# Side-chain swaps in a nanobody against a DUF6877 domain-containing protein

## The starting interface

The starting design was a nanobody (VHH) modeled against a largely helical surface of a DUF6877 domain-containing protein. All structures and binding effects were computed rather than measured, and may be mistaken.

Target sequence: MKDGMERINQLLDEYDFPLNAIQMVRERLGDWFISGGKPTDGYVWQQARYLENLIRYGLAERKAVIE

Starting nanobody: QVQLVESGGGLVQAGGSLRLSCAASGFTFSIDEMAWFRRAPGKEREFVAAIRWSDGRTFYTDSVKGRFTISRDHAKNTVSLQMNSLRPEDTAVYYCAALEMVMTRTELSYEYYWGQGTRVTVSA

Predicted structure:
């Protein structure tokens, strides 16, 4: 993966996350980026890890892949 | 779509005050955050202050805390930066910025919008 944003987008493509988790990540990343943060920063990867943990704990549903 | 027009720059003596304004137009979707950045001569552009559009929470770089205040003016649809106790090292071109975070079921991305900048000169 090039950066944490790319990983997050991969996860969004594969799983349905709770709305409050999505809104939290949006808010955290908005604050990070407006203050000069970059998509390659470790903080962005931490948001990807947060989403991965939701999957691990059964709090995200895999999307239907019939296309 | 979103256009940002800065005003309020000028020449001021150290210890003085100046108020910058940024008029935002073309709002057809949610802007997540608005901010001021500055670029001093010979330096890279740096973050100064931001305000989260949804709840008004503010953020400041350490060197301006207690001296600068970012705010929204609902009546004029503007974001302002009140700059007090100005120092020569505050001399820079100040840029208004807006950040849009885009979220769909399959995408999380962002885009910056930038103003043209307004020059602030603080003389000793």
């Amino acid at each position: 993966m090039k950066d944490g944003m790319e990983r997050i987008n991969q996860l969004l493509d594969e799983y349905d996350f709770p709305l409050n988790a999505i809104q939290m990540v949006r808010e955290r990343l908005g604050d990070w980026f407006i203050s000069g943060g970059k998509p390659t920063d470790g903080y962005v990867w931490q948001q990807a890890r947060y989403l991965e943990n939701l999957i691990r704990y059964g709090l995200a549903e895999r999307k239907a892949v019939i296309e | 779509q979103v256009q940002l027009v800065e005003s309020g720059g000028g020449l001021v003596q150290a210890g003085g005050s100046l108020r910058l304004s940024c008029a935002a137009s073309g709002f057809t979707f949610s802007i997540d955050e608005m901010a001021w950045f500055r670029r001093a001569p010979g330096k890279e552009r740096e973050f100064v202050a931001a305000i989260r559009w949804s709840d008004g929470r503010t953020f400041y770089t350490d060197s301006v805390k207690g001296r600068f205040t970012i705010s929204r003016d609902h009546a004029k649809n503007t974001v302002s930066l009140q700059m007090n106790s100005l120092r020569p090292e505050d001399t820079a071109v100040y840029y208004c910025a807006a950040l849009e975070m885009v979220m769909t079921r399959t995408e999380l991305s962002y885009e910056y919008y930038w103003g043209q900048g307004t020059r602030v000169t603080v003389s000793a």

Residues were numbered sequentially along each chain, not by an antibody scheme. Binder A35, F47, A50, L99 and Y112 gathered around target I34, and several CDR3 residues, including M101 and Y110, met target F33. Binder M103 lay against target I22 and R26, and binder L108 against target M5, I8 and L29. Salt bridges joined binder D32, R52 and R105 to target R26, D31 and D16, respectively. Each round was made on, and compared with, the best variant so far, termed the working design.

## CDR1

In round 1, E33->G improved predicted affinity over the starting design. The glutamate had rested on target G30, D31 and I34 and hydrogen-bonded to the D31 backbone, placing like charges close together. Glycine only grazed I34, while binder R52 gained a salt bridge to target E27. Relief of charge repulsion probably outweighed the lost contacts, and the swap was carried forward.

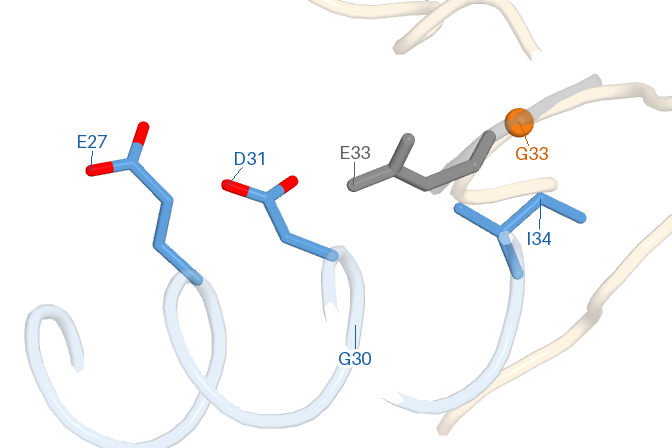
E33->G with target E27, G30, D31 and I34, showing the old side chain in gray, the new residue in orange and the target in blue. Only one of the repeated predictions is pictured each time, with dashes for its possible hydrogen bonds; the text counts only contacts that most of the models share.

In round 2, the predicted effect of D32->N on binding was neutral. The amide gave up the salt bridge to target R26 and only brushed R26 and G30, suggesting that this ion pair contributed little net benefit. The working design kept D32.

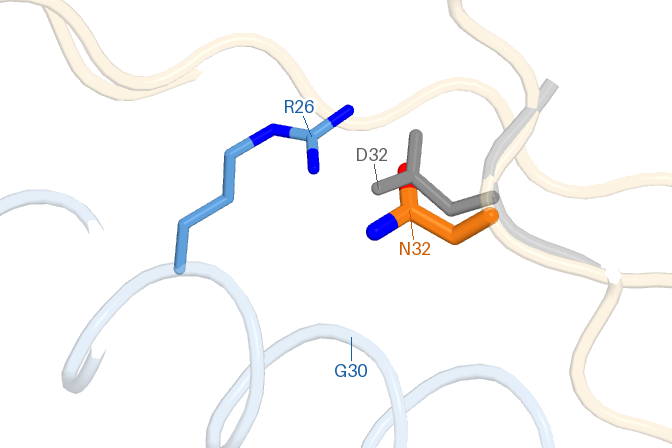
D32->N beside target R26 and G30.

## CDR3 along the target helices

For M103->K in round 3, the model indicated essentially unaltered binding. Methionine had touched target L12, I22, V25 and R26, whereas lysine retained only I22. Binder L108 also exchanged target M5, I8 and L29 for R26. The broad reach of methionine thus appeared dispensable, but lysine was not adopted.

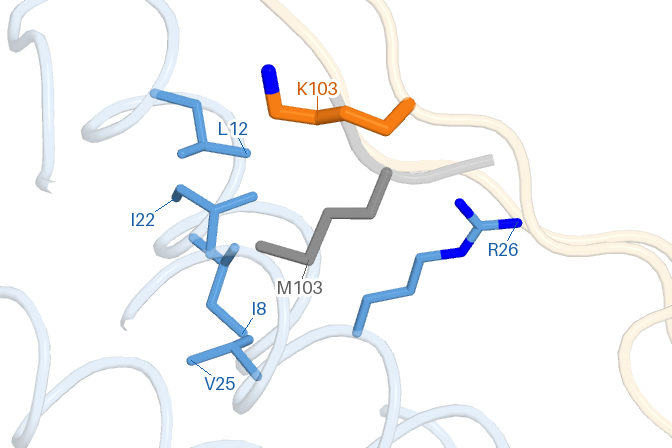
M103->K among target I8, L12, I22, V25 and R26.

When M101->L and M103->L were modeled together in round 4, the complex was destabilized. Binder L101 preserved the backbone hydrogen bond to target R26 but traded contact with G30 for F33. Binder L103 held target V25 and R26 while losing L12 and I22. This round alone could not assign the loss to either swap, and the pair was set aside.

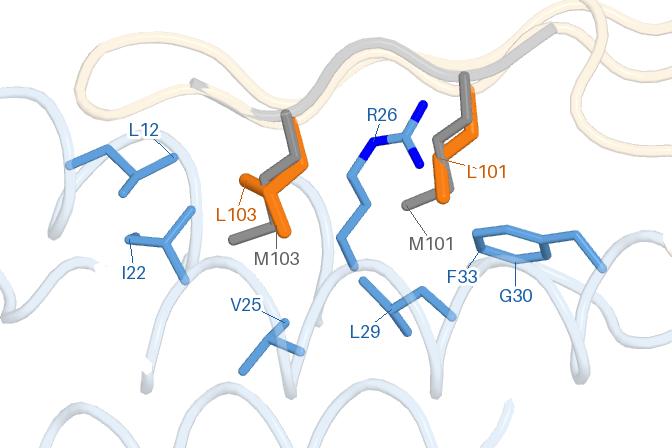
M101->L and M103->L with target L12, I22, V25, R26, L29, G30 and F33.

In round 5, M103->L alone raised predicted affinity far above that of the working design. Of methionine's partners, leucine kept only target I22, and binder L108 left target I8 and L29 for R26. Lysine had produced similar contacts without benefit, so the contacts did not explain the gain. L103 was carried forward, and the result pointed to M101->L as the liability in round 4.

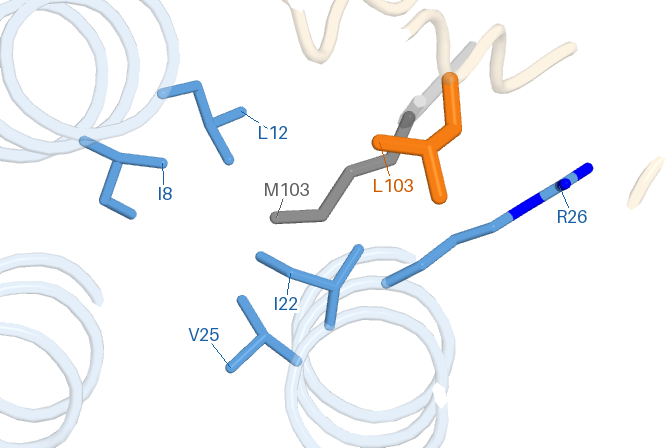
M103->L among target I8, L12, I22, V25 and R26.

In round 6, the joint effect of T106->F and Y112->I on computed binding was favorable. Threonine had only skimmed target N9, L12, D13 and K63, while phenylalanine settled against K63, whose aliphatic stem can accommodate a ring. Isoleucine stayed on target F33 without the tyrosine's hydrogen bond to its backbone. Binder L103 also gained contact with target R26. Both swaps entered the working design, with their separate contributions unresolved.

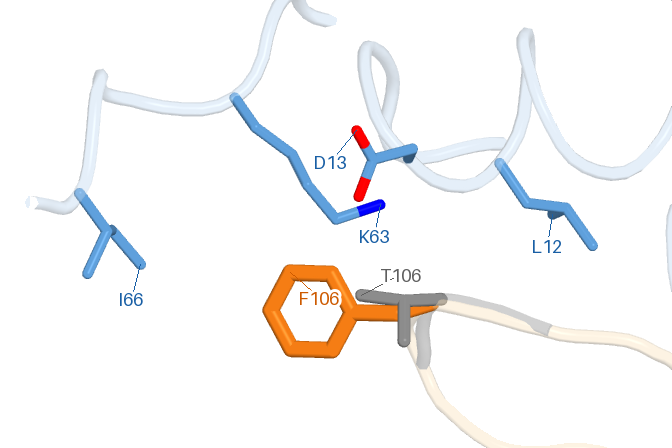
T106->F near target L12, D13, K63 and I66.

In round 7, E100->T left predicted affinity about level with the working design. Neither residue made a persistent target contact, consistent with a side chain that played little part in the interface. E100 was retained.

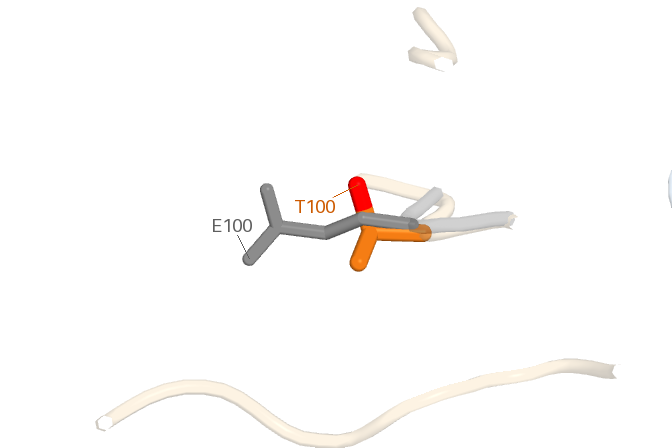
E100->T, with no target residue near enough to be drawn.

In round 8, the predicted effect of M101->Y on binding was strongly detrimental. Methionine had lain against target R26 and L29. Tyrosine added G30 and F33 and hydrogen-bonded to the backbones of R26 and G30. However, binder D32 lost its salt bridge, binder A35 left target I34, and binder R52 lost its packing against target E27. The bulky ring may have secured local contacts at the expense of the wider fit, and it was discarded.

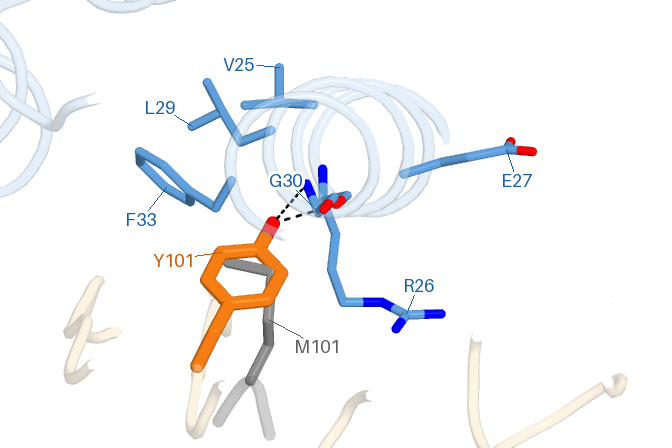
M101->Y against target V25, R26, E27, L29, G30 and F33.

For L108->Q in round 9, the model reported severely impaired binding. Leucine had contacted target R26 and made a backbone hydrogen bond to target N9. Glutamine did neither and leaned on target L12, while binder R105 and F106 lost their packing against target K63. A polar amide plausibly unsettled the loop on this largely nonpolar patch, and L108 stayed.

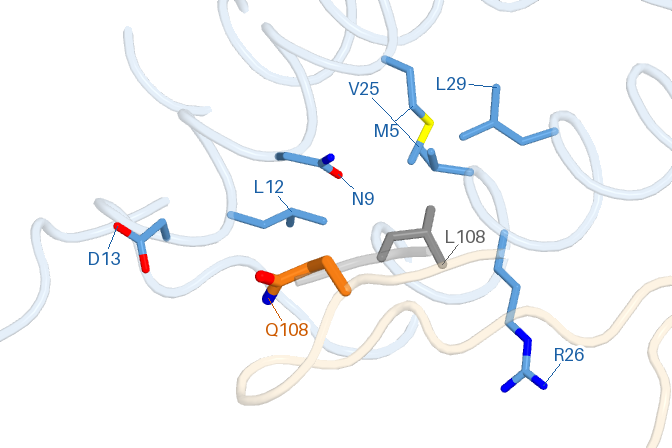
L108->Q with target M5, N9, L12, D13, V25, R26 and L29.

## Charged contacts of CDR2 and CDR3

When R105->G was modeled in round 10, the complex was less stable. Arginine had formed a salt bridge with target D16, along with packing and a backbone hydrogen bond at target K63. Glycine made no lasting contact, and binder L103 lost target I22 and R26. The missing charge and added loop flexibility could both have contributed, and the swap was dropped.

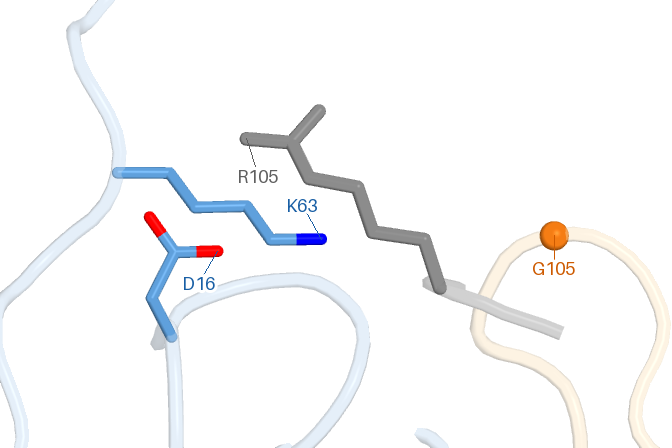
R105->G beside target D16 and K63.

In round 11, R52->H with R105->E greatly diminished predicted affinity. Histidine lost the salt bridges to target E27 and D31, although binder R57 took them over. Glutamate kept the backbone hydrogen bond to target K63 but not the bridge to D16. Removing positive charge opposite acidic residues was a likely cause, though neither swap was isolated. Both arginines remained in the working design.

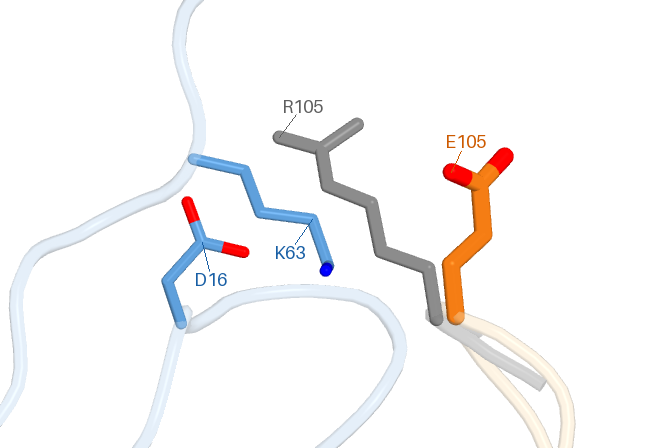
R105->E beside target D16 and K63.

## The central CDR3 segment and interface margins

In round 12, the computed effect of E107->D with L108->V on binding was detrimental. Aspartate rested on target N9, which glutamate had only grazed. Valine preserved the backbone hydrogen bond to N9 but met target M5 and L12 instead of R26, and binder M101 shifted from target L29 to G30. The shorter side chains may have reseated the loop, but their effects could not be separated, and neither was kept.

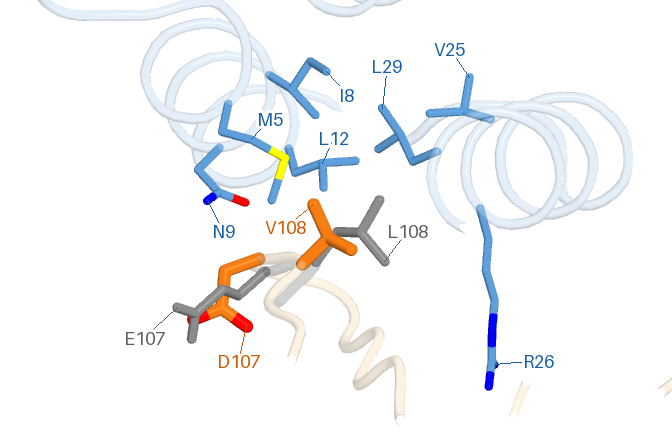
L108->V and E107->D with target M5, I8, N9, L12, V25, R26 and L29.

For M101->L alone in round 13, the model gave much weaker binding. Leucine kept methionine's contacts with target R26 and L29 and added F33, but binder R105, L108 and I112 lost packing against target K63, R26 and F33, respectively. Together with rounds 4 and 8, this suggested that the site suited a flexible, unbranched chain. M101 was retained.

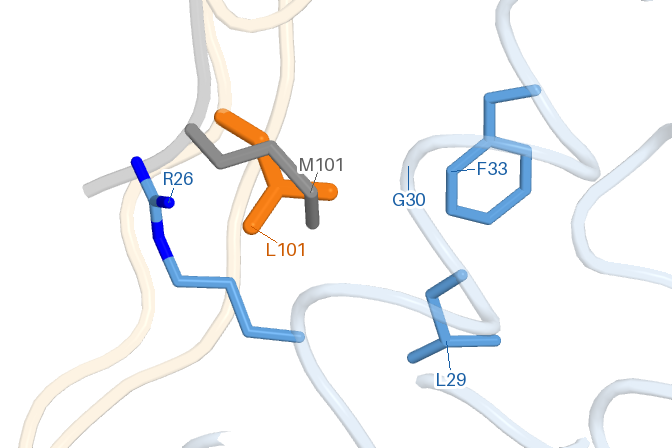
M101->L against target R26, L29, G30 and F33.

When M34->N and R105->Y were modeled in round 14, the complex was destabilized. Binder residue 34 scarcely reached target I34 in either form. Tyrosine maintained contact with target K63 but replaced the salt bridge to D16 with a hydrogen bond and packing. Loss of that ion pair fitted the other R105 variants, although residue 34 usually faces the nanobody core, where asparagine could also have been costly. The pair was not adopted.

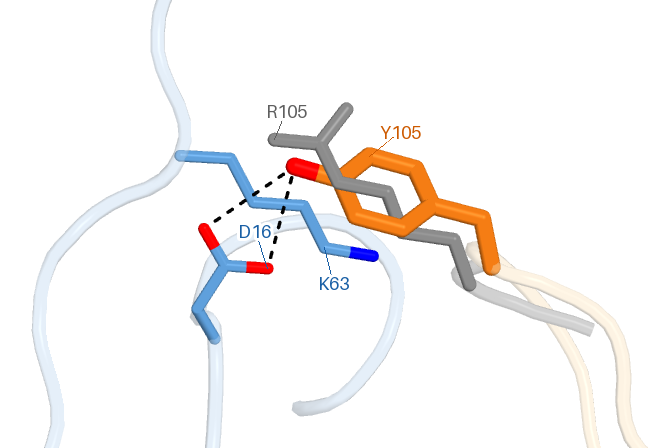
R105->Y beside target D16 and K63.

In round 15, E107->I lowered predicted affinity relative to the working design. Glutamate had lightly touched target N9 and L12, and isoleucine only brushed N9, so direct contacts explained little. Binder L103 lost target I22 and R26, and binder M101 moved from target L29 to G30, suggesting an indirect effect on loop shape. E107 stayed.

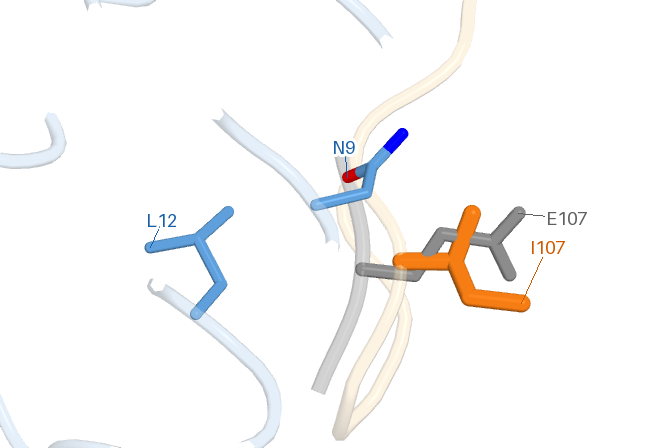
E107->I near target N9 and L12.

In round 16, the predicted effect of L108->Y on binding was strongly unfavorable. Tyrosine kept leucine's contacts with target N9 and R26, spread across I8, L12, I22, V25 and L29, and hydrogen-bonded to the I22 backbone. Meanwhile, binder M101 lost target L29, and binder R105 lost packing against target K63. The larger footprint may have reflected crowding, and the swap was discarded.

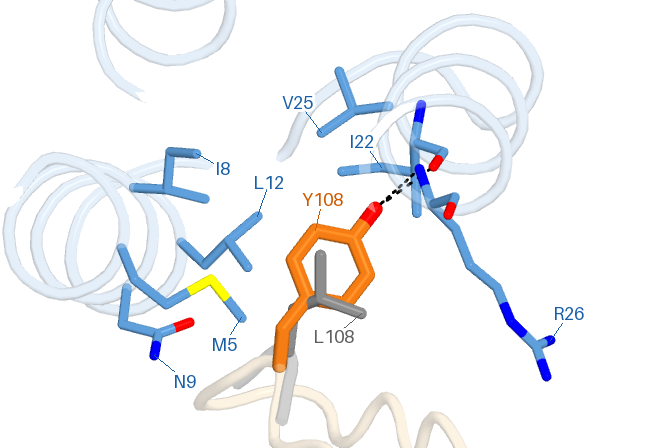
L108->Y among target M5, I8, N9, L12, I22, V25 and R26.

## The complete interface

The best design overall was the working design from round 6, carrying E33->G, M103->L, T106->F and Y112->I. Its predicted binding was far better than that of the starting design, and its interface was modeled with confidence.

Final nanobody: QVQLVESGGGLVQAGGSLRLSCAASGFTFSIDGMAWFRRAPGKEREFVAAIRWSDGRTFYTDSVKGRFTISRDHAKNTVSLQMNSLRPEDTAVYYCAALEMVLTRFELSYEIYWGQGTRVTVSA

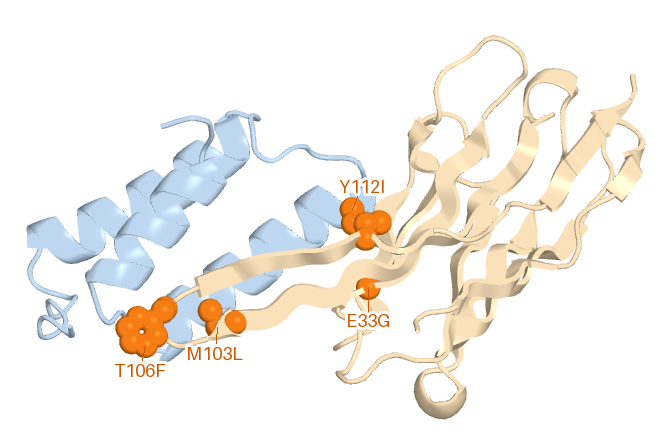
The whole final complex, with the target in pale blue, the binder in pale orange and side chains that differ from the start as orange spheres.

The predictions favored a binder that covered target F33 and I34 with nonpolar groups, supplied here by A35, F37, A50, L99, Y110 and I112. Along the target surface formed by I22, R26 and L29, they favored specific aliphatic shapes in CDR3: methionine at 101 and leucine at 103 and 108, with backbone hydrogen bonds from 101 to target R26 and from 108 to target N9. Binder F106 and I112 were supported only as a pair.

Near the target's acidic residues, the preferred design had arginine at 105 facing D16, arginine at 52 facing E27 and D31, and glycine in place of glutamate at 33, although R52 was never varied alone. Binder positions 32 and 100 tolerated the neutral polar swaps tried. The predictions argued against an acid beside target D31, removal of binder R105, leucine or tyrosine at 101, isoleucine at 107, and glutamine or tyrosine at 108. Added local contacts were a poor guide when they came with losses elsewhere in the interface.